Scientist: The target is an HD domain-containing protein from Pseudonocardiaceae.

Target sequence: MARRIAQAGGLFTPADRELAEAAAVLHDVGYAPDVVASGFHPVDGARYLEEQGFPDRLCALVARHSCAHSEAALREVSADLARWEDEKTAVRDALWWADMTTTPDGGLTTVADRIEEIRERYGPDDLVTASIGQARPELAAAVERTEERLRAVGLGQVVK

Starting binder sequence: MTEEERKEFIRELREDLDELFERWARFESEAYRRMGSEGAREDYRRAFESMKRNLDDYAERNGV

Predicted structure:
Amino acid sequence: MARRIAQAGGLFTPADRELAEAAAVLHDVGYAPDVVASGFHPVDGARYLEEQGFPDRLCALVARHSCAHSEAALREVSADLARWEDEKTAVRDALWWADMTTTPDGGLTTVADRIEEIRERYGPDDLVTASIGQARPELAAAVERTEERLRAVGLGQVVK
Amino acid sequence: MTEEERKEFIRELREDLDELFERWARFESEAYRRMGSEGAREDYRRAFESMKRNLDDYAERNGV
């Protein structure tokens, strides 16, 4: 994931690339046992990072990663997420793209295959399966915008 | 950030996360039981390995 962001570095200013790479490293920190609070890792991670003194924009990117608002709605914790803005920028889209086109083991995948792997692993009746289904249009759109931007600047090889 | 500021950020990040990773590795089985579904347990387990890999790659690419 962080390597995917580095490969897409031509989309960004140096500062935005640094922010996106840090967010890619930290986005799942809310899974750490010492960090878990509510059990909703985007918010738990963002709160932890804020307590550690990380920049607000980084915390917001972590809180909002990969269409987190869809899962927050189903978990009835949208109020906890609301304090962090979804910036809806090329940086945010690239973070979602890198997350949804990388397997957990670091291999390449498509957004469609990544969504199907999640659905298979959680099963048809799980809240996460419902969430990823609702999030699919927004996840696919963020991926498409990023891939169009990469092609436009001559980085189309990164898409593969 | 300047190159030197970025390296310092990554060094501090690695220091902050080393204890987190060490405790995470020790608590993996207990946190695994608390997740409740196989999908959640797999995400928990993969998150540790993925985050460590991403941090190591980030540090290496920046000479840290």

Colleague: All the structures are predictions, and every binding outcome is computed from them rather than measured.

Scientist: The first candidate has G39R and Y44F. The binder's G39 makes backbone hydrogen bonds to the target's R121 and Y122, and its Y44 rests on the target's Y31. What happens?

Colleague: Predicted binding is weaker. F44 touches the target's Y31, A32 and P33, and R39 forms a salt bridge with its D126. But R39 also sits near the target's positive R75, and the backbone hydrogen bonds vanish. Losing that close approach may be the cost, though either swap could contribute.

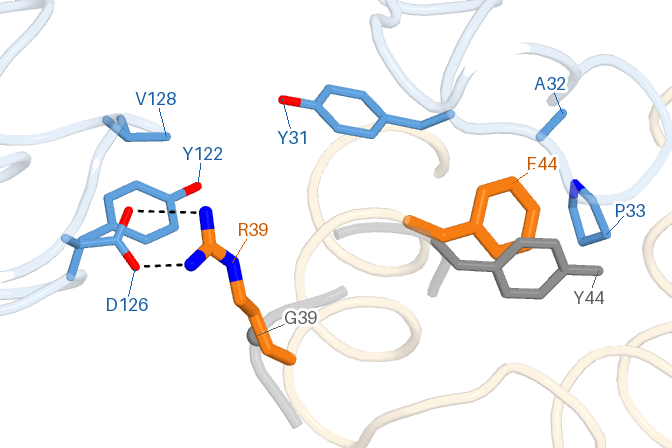
G39R and Y44F near the target's Y31, P33, Y122 and D126, with the old binder laid onto the new pose, old side chains gray, new ones orange and target residues blue. These views use one predicted model apiece and draw its polar contacts as dashes; only those that persist from model to model count as bonds in the text.

Scientist: What about A47R? That alanine, in the binder's second helix, lies against the target's Y31.

Colleague: It is predicted to weaken binding. The arginine gains a salt bridge to the target's D28 but approaches its R121, and the binder's G39 loses its backbone hydrogen bonds. A long, positive side chain probably disturbs the fit here.

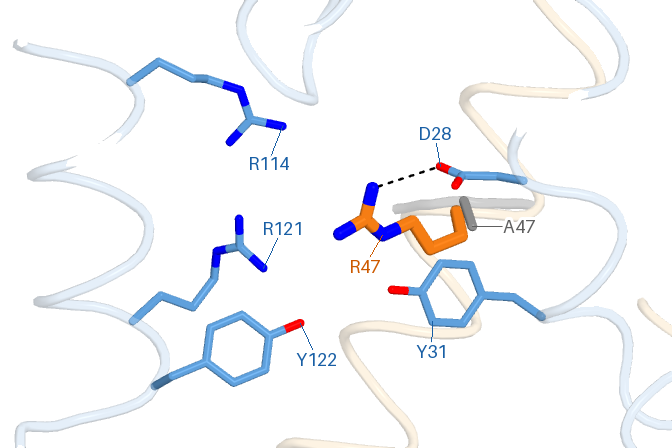
A47R with the target's D28, Y31 and R121.

Scientist: Next are L13F, L20V and R53W. L13 touches the target's L26 and F54, L20 its A32, D34 and V35, and R53 its D105 and the backbone of P104.

Colleague: Predicted binding is much weaker, and the binder shifts position. F13 now meets the target's V29, V20 only grazes P33 and D34, and W53 lies on G106 without the old hydrogen bond. Resizing two leucines may spoil the first helix's fit, but no swap is isolated.

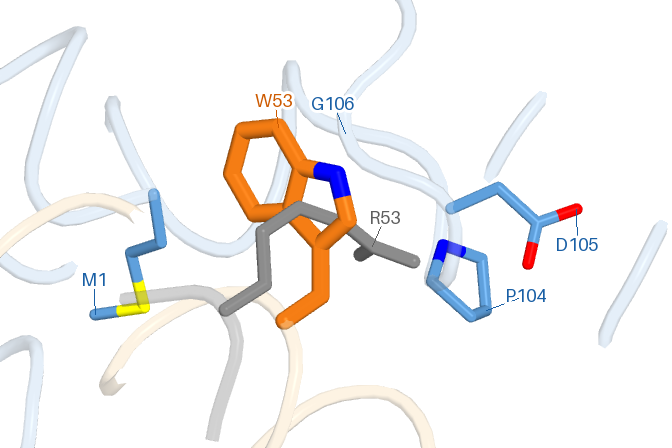
R53W with the target's P104, D105 and G106.

Scientist: And A40Y, D43N and R46A? A40 skims the target's Y122. D43 touches its Y31, hydrogen-bonds to Y122 and pairs with R121, while R46 touches P104 and pairs with E117, close to R121's like charge.

Colleague: Predicted binding hardly moves, so we keep the starting design. Y40 hydrogen-bonds to the target's D126, and N43 to its Y31, R121 and Y122. These bonds may offset the loss of both salt bridges and the binder's G39 backbone bonds.

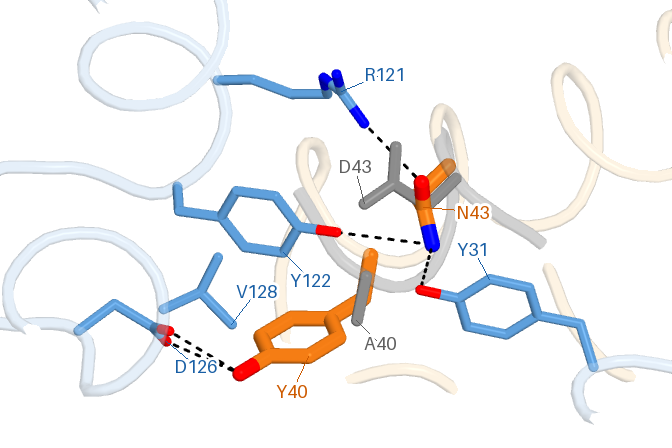
D43N and A40Y with the target's Y31, R121, Y122 and D126.

Scientist: What does L55D do? The binder's leucine sits against the target's V25.

Colleague: It is predicted to weaken binding sharply, and the binder can no longer be placed reliably. Burying a charge beside a valine is probably costly, and aspartate may also destabilize the binder's helix.

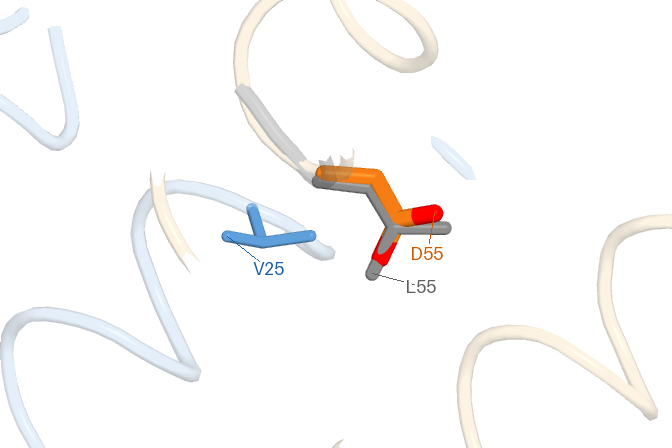
L55D beside the target's V25.

Scientist: How about D16M, in the first helix? The aspartate makes no consistent contact with the target.

Colleague: This swap is predicted to strengthen binding, giving the best design so far. Methionine reaches the target's Y48, Q52 and F54. Its flexible, nonpolar side chain likely covers an aromatic patch that a short, charged one cannot use.

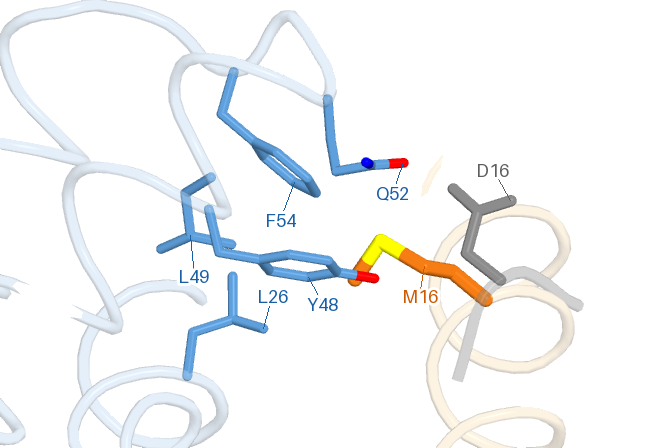
D16M with the target's Y48, Q52 and F54.

Scientist: Onto that go L13Q, L17V and E42L. L13 contacts the target's L26 and F54, L17 its L26, and E42 its R121.

Colleague: The prediction is weaker binding. Q13 keeps its neighbors and adds the target's A22, and L42 still meets R121, but V17 scarcely reaches L26. A polar amide in a greasy patch and a shortened side chain are both plausible causes.

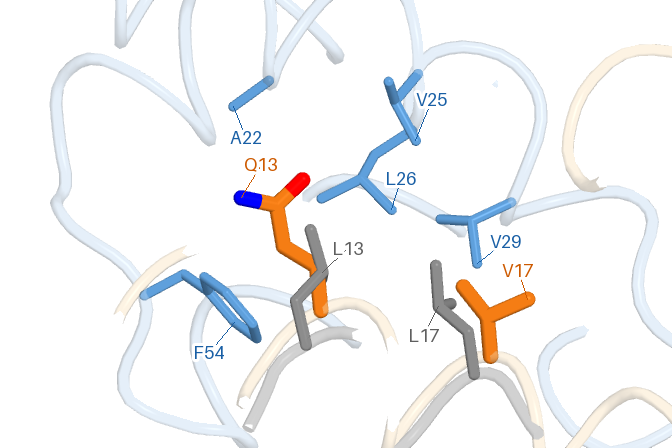
L13Q and L17V with the target's A22, L26 and F54.

Scientist: Consider Y32W, G39Q and Y58E. The binder's Y32 has no lasting target contact, its G39 backbone bonds to the target's R121, and its Y58 lies on the target's E21 and V25.

Colleague: Binding is predicted to be far weaker, with no trustworthy placement of the binder. E58 would put a negative charge near the target's E21, and Q39 could crowd the backbone approach, but both explanations are guesses.

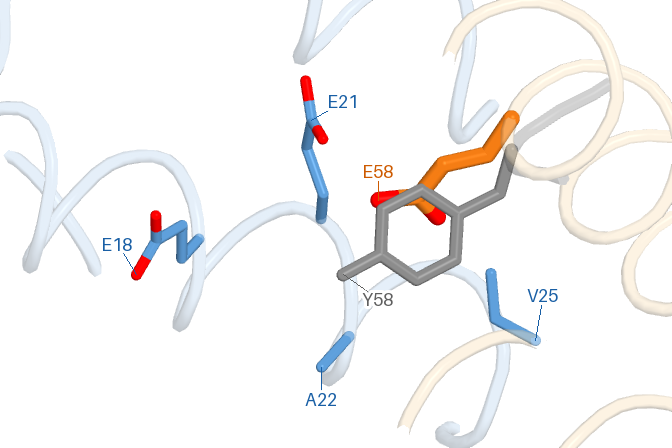
Y58E near the target's E21 and V25, with the variant laid onto the earlier design's pose.

Scientist: What of F27G with Y44M? F27 touches the target's P33, and Y44 its Y31.

Colleague: Predicted binding is stronger, and both swaps carry forward. G27 makes no regular contact, while M44 touches the target's Y31 and P33, and the binder's R23 also reaches P33. Removing two bulky rings may let the helices settle around that proline, although I can't divide the credit.

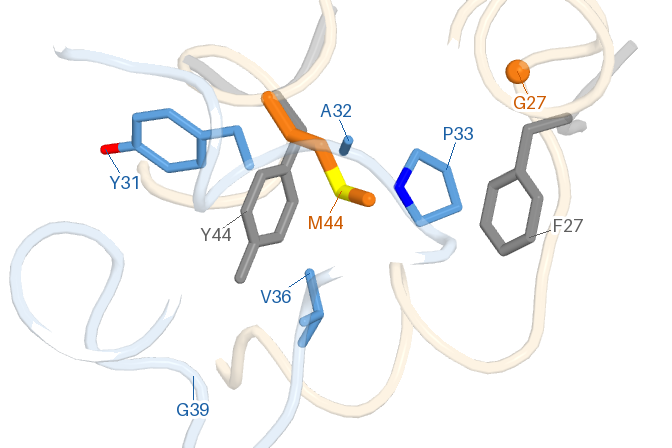
Y44M and F27G with the target's Y31 and P33.

Scientist: Then R34I and Y58L? The binder's R34 brushes the target's P33 and V36, and Y58 rests on its E21 and V25.

Colleague: They leave predicted binding about level and aren't kept. I34 settles on the target's V36 and L58 keeps both of tyrosine's partners, while a few contacts elsewhere fade. The ring at 58 appears dispensable.

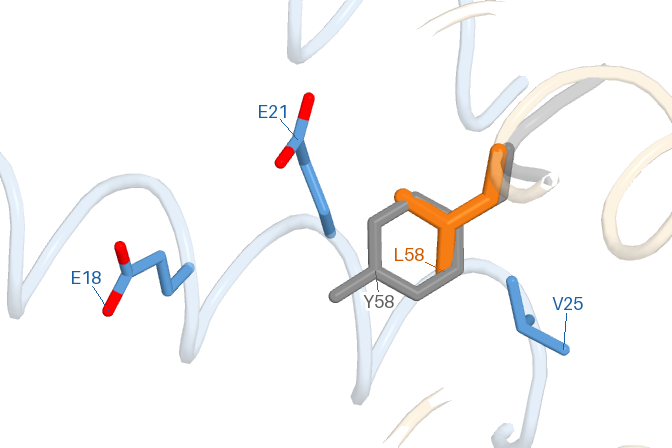
Y58L with the target's E21 and V25.

Scientist: And R46N alone? The arginine touches the target's P104 and R121 and makes a salt bridge with E117.

Colleague: Predicted binding is essentially unchanged, so arginine stays. N46 touches only the target's P104. Giving up the salt bridge may be balanced by relieving repulsion from the target's R121.

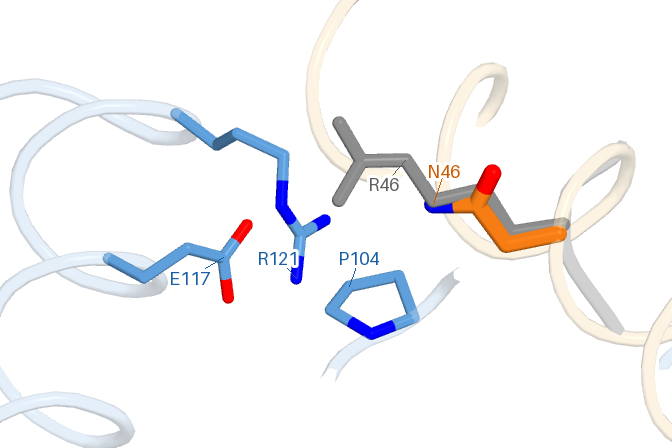
R46N with the target's P104, E117 and R121.

Scientist: Take A31W, D43I and Y58R. The binder's A31 sits against the target's P33 and V36, D43 engages its Y31, R121 and Y122, and Y58 its E21 and V25.

Colleague: Together they are predicted to weaken binding greatly, and no dependable binding position emerges. Tryptophan may not fit the alanine's space, and isoleucine cannot make aspartate's polar bonds. Any of the three could be responsible.

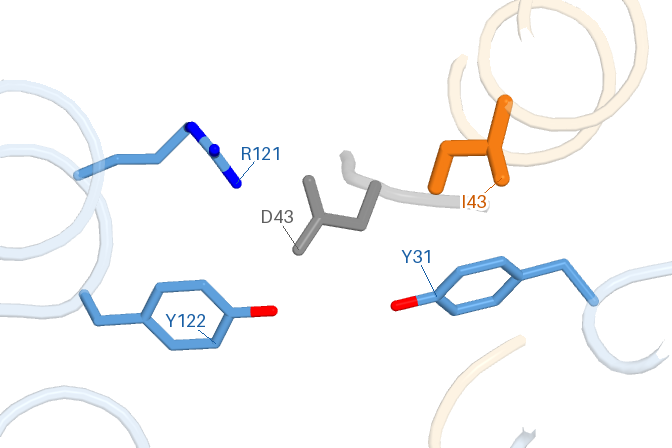
D43I near the target's Y31, R121 and Y122, with the variant laid onto the earlier design's pose.

Scientist: What if M16D and M44Y restore the starting residues? M16 touches the target's Y48, Q52 and F54, and M44 its Y31 and P33.

Colleague: Much weaker binding is predicted. D16 loses its patch, and Y44 keeps only the target's Y31. That fits the earlier gain from M16, and suggests F27G cannot sustain the improvement without the methionines.

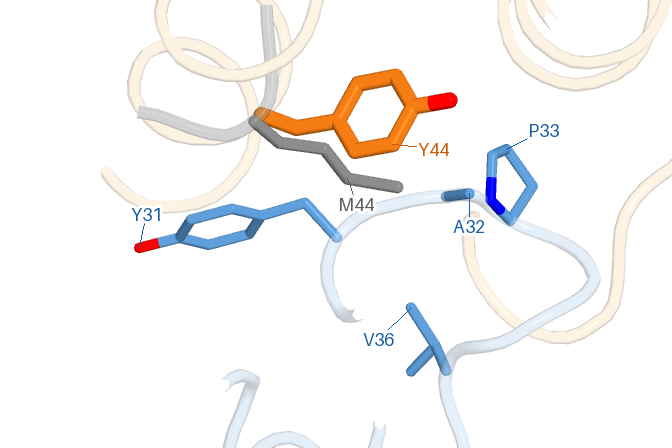
M44Y with the target's Y31 and P33.

Scientist: How do L13I and E42Q fare? L13 lies on the target's L26 and F54, and E42 on its R121.

Colleague: There's little difference in predicted binding, and neither is adopted. Both new residues keep the same partners. Isoleucine preserves leucine's size and nonpolar character, and the charge at 42 seems unnecessary.

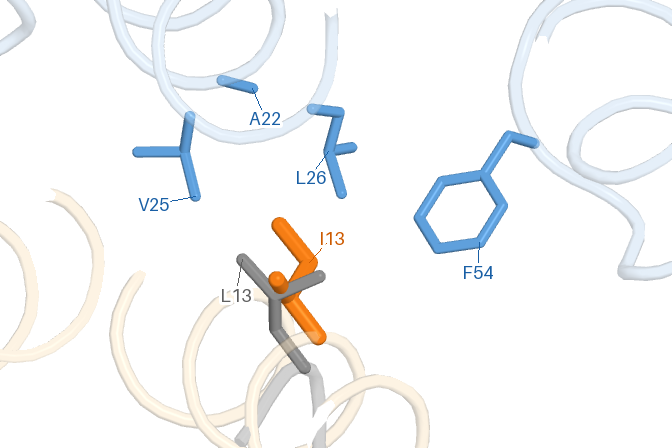
L13I with the target's L26 and F54.

Scientist: Now R34I, M35L and Y58L. The binder's R34 grazes the target's P33 and V36, its M35 touches the target's Y31, and its Y58 meets E21 and V25.

Colleague: This combination is predicted to strengthen binding and becomes the best design so far. I34 contacts the target's V36, L58 its E21, and L35 both its Y31 and its G39. The other two swaps made little difference as a pair, so M35L appears decisive in their company, perhaps because branched leucine fits more snugly.

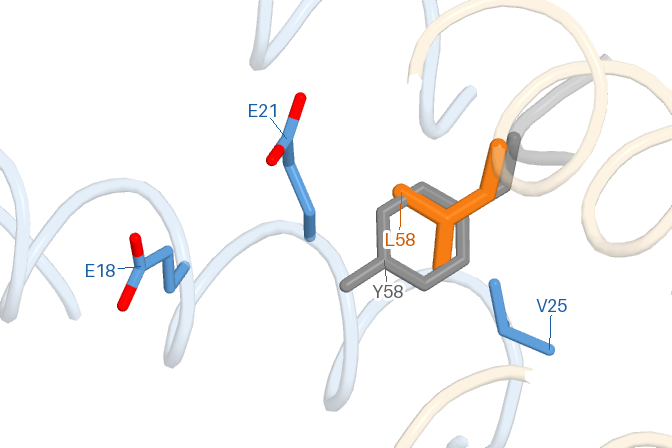
Y58L with the target's E18, E21 and V25.

Scientist: What about M16S, R46S and D57E? M16 covers the target's Y48, Q52 and F54, R46 touches its P104 and R121 and pairs with E117, and D57 pairs with its R3.

Colleague: Predicted binding weakens. E57 keeps the salt bridge, but S16 only skims the target's Y48, and S46 its P104. Since position 46 has tolerated shorter residues, losing methionine's packing is the likeliest cause.

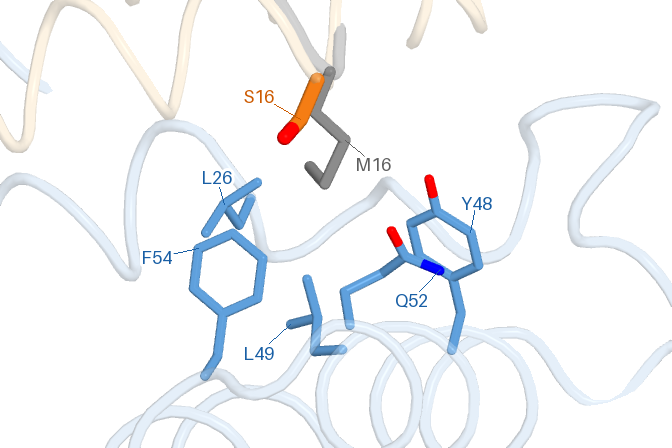
M16S with the target's Y48, Q52 and F54.

Scientist: And A47G? The alanine's methyl group touches the target's Y31.

Colleague: That too is predicted to weaken binding. Glycine loses the contact, and the binder's G39 loses its backbone bond to the target's R121. Alanine probably fills a small space and steadies the helix, with arginine too large and glycine too small.

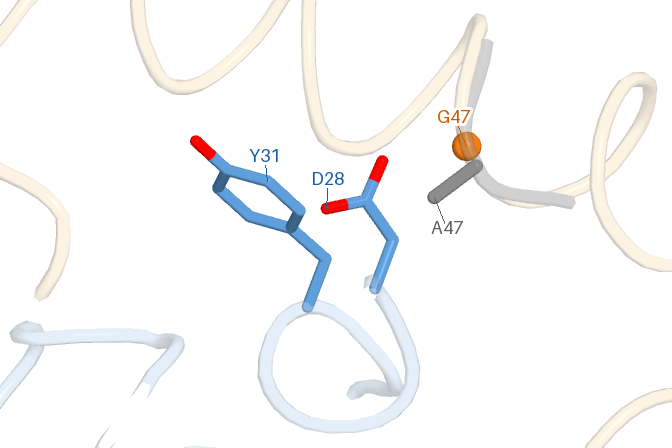
A47G with the target's D28 and Y31.

Scientist: Suppose we pair R23E with A47R. R23 makes a salt bridge with the target's D34, and A47 rests on its Y31.

Colleague: Predicted binding becomes far weaker. E23 now faces a like charge in the target's D34. R47 pairs with the target's D28 and hydrogen-bonds to Y122, but again nears R121, and the binder's G39 backbone bonds disappear. A47R was unfavorable alone, and the charge reversal probably adds to that.

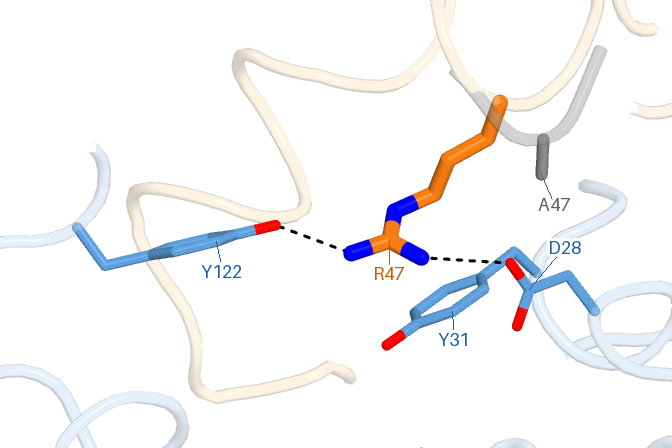
A47R with the target's D28, Y31 and Y122.

Scientist: Which design comes out best overall?

Colleague: The one carrying D16M, F27G, R34I, M35L, Y44M and Y58L. Its interface is confidently modelled, and its predicted binding is far stronger than the starting design's.

Final binder sequence: MTEEERKEFIRELREMLDELFERWARGESEAYRILGSEGAREDMRRAFESMKRNLDDLAERNGV

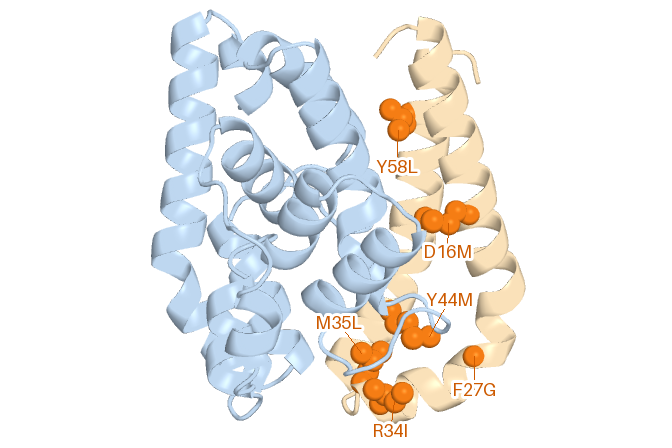
The whole final complex, with the target pale blue, the binder pale orange and the side chains that differ from the start as orange spheres.

Scientist: So what does this target want from a binder?

Colleague: The predictions favor well-fitted nonpolar side chains. Methionine at binder position 16, against the target's Y48, Q52 and F54, has the clearest support, alongside leucine or isoleucine at 13 and leucine at 17 by the target's L26. Around the target's Y31, P33 and V36, they favor L35, M44 paired with G27, and alanine at 47, with W24, A31 and I34 completing the contact.

Among polar contacts, they favor keeping the binder's G39 backbone and a hydrogen-bonding residue at 43 near the target's R121 and Y122, and R23 opposite the target's D34, though these were only changed in combinations. Positions 42 and 46 look more forgiving.

They disfavor aspartate at 55, short polar residues at 16, and arginine or glycine at 47. A new salt bridge is not enough when it comes with a nearby like charge and lost backbone bonds.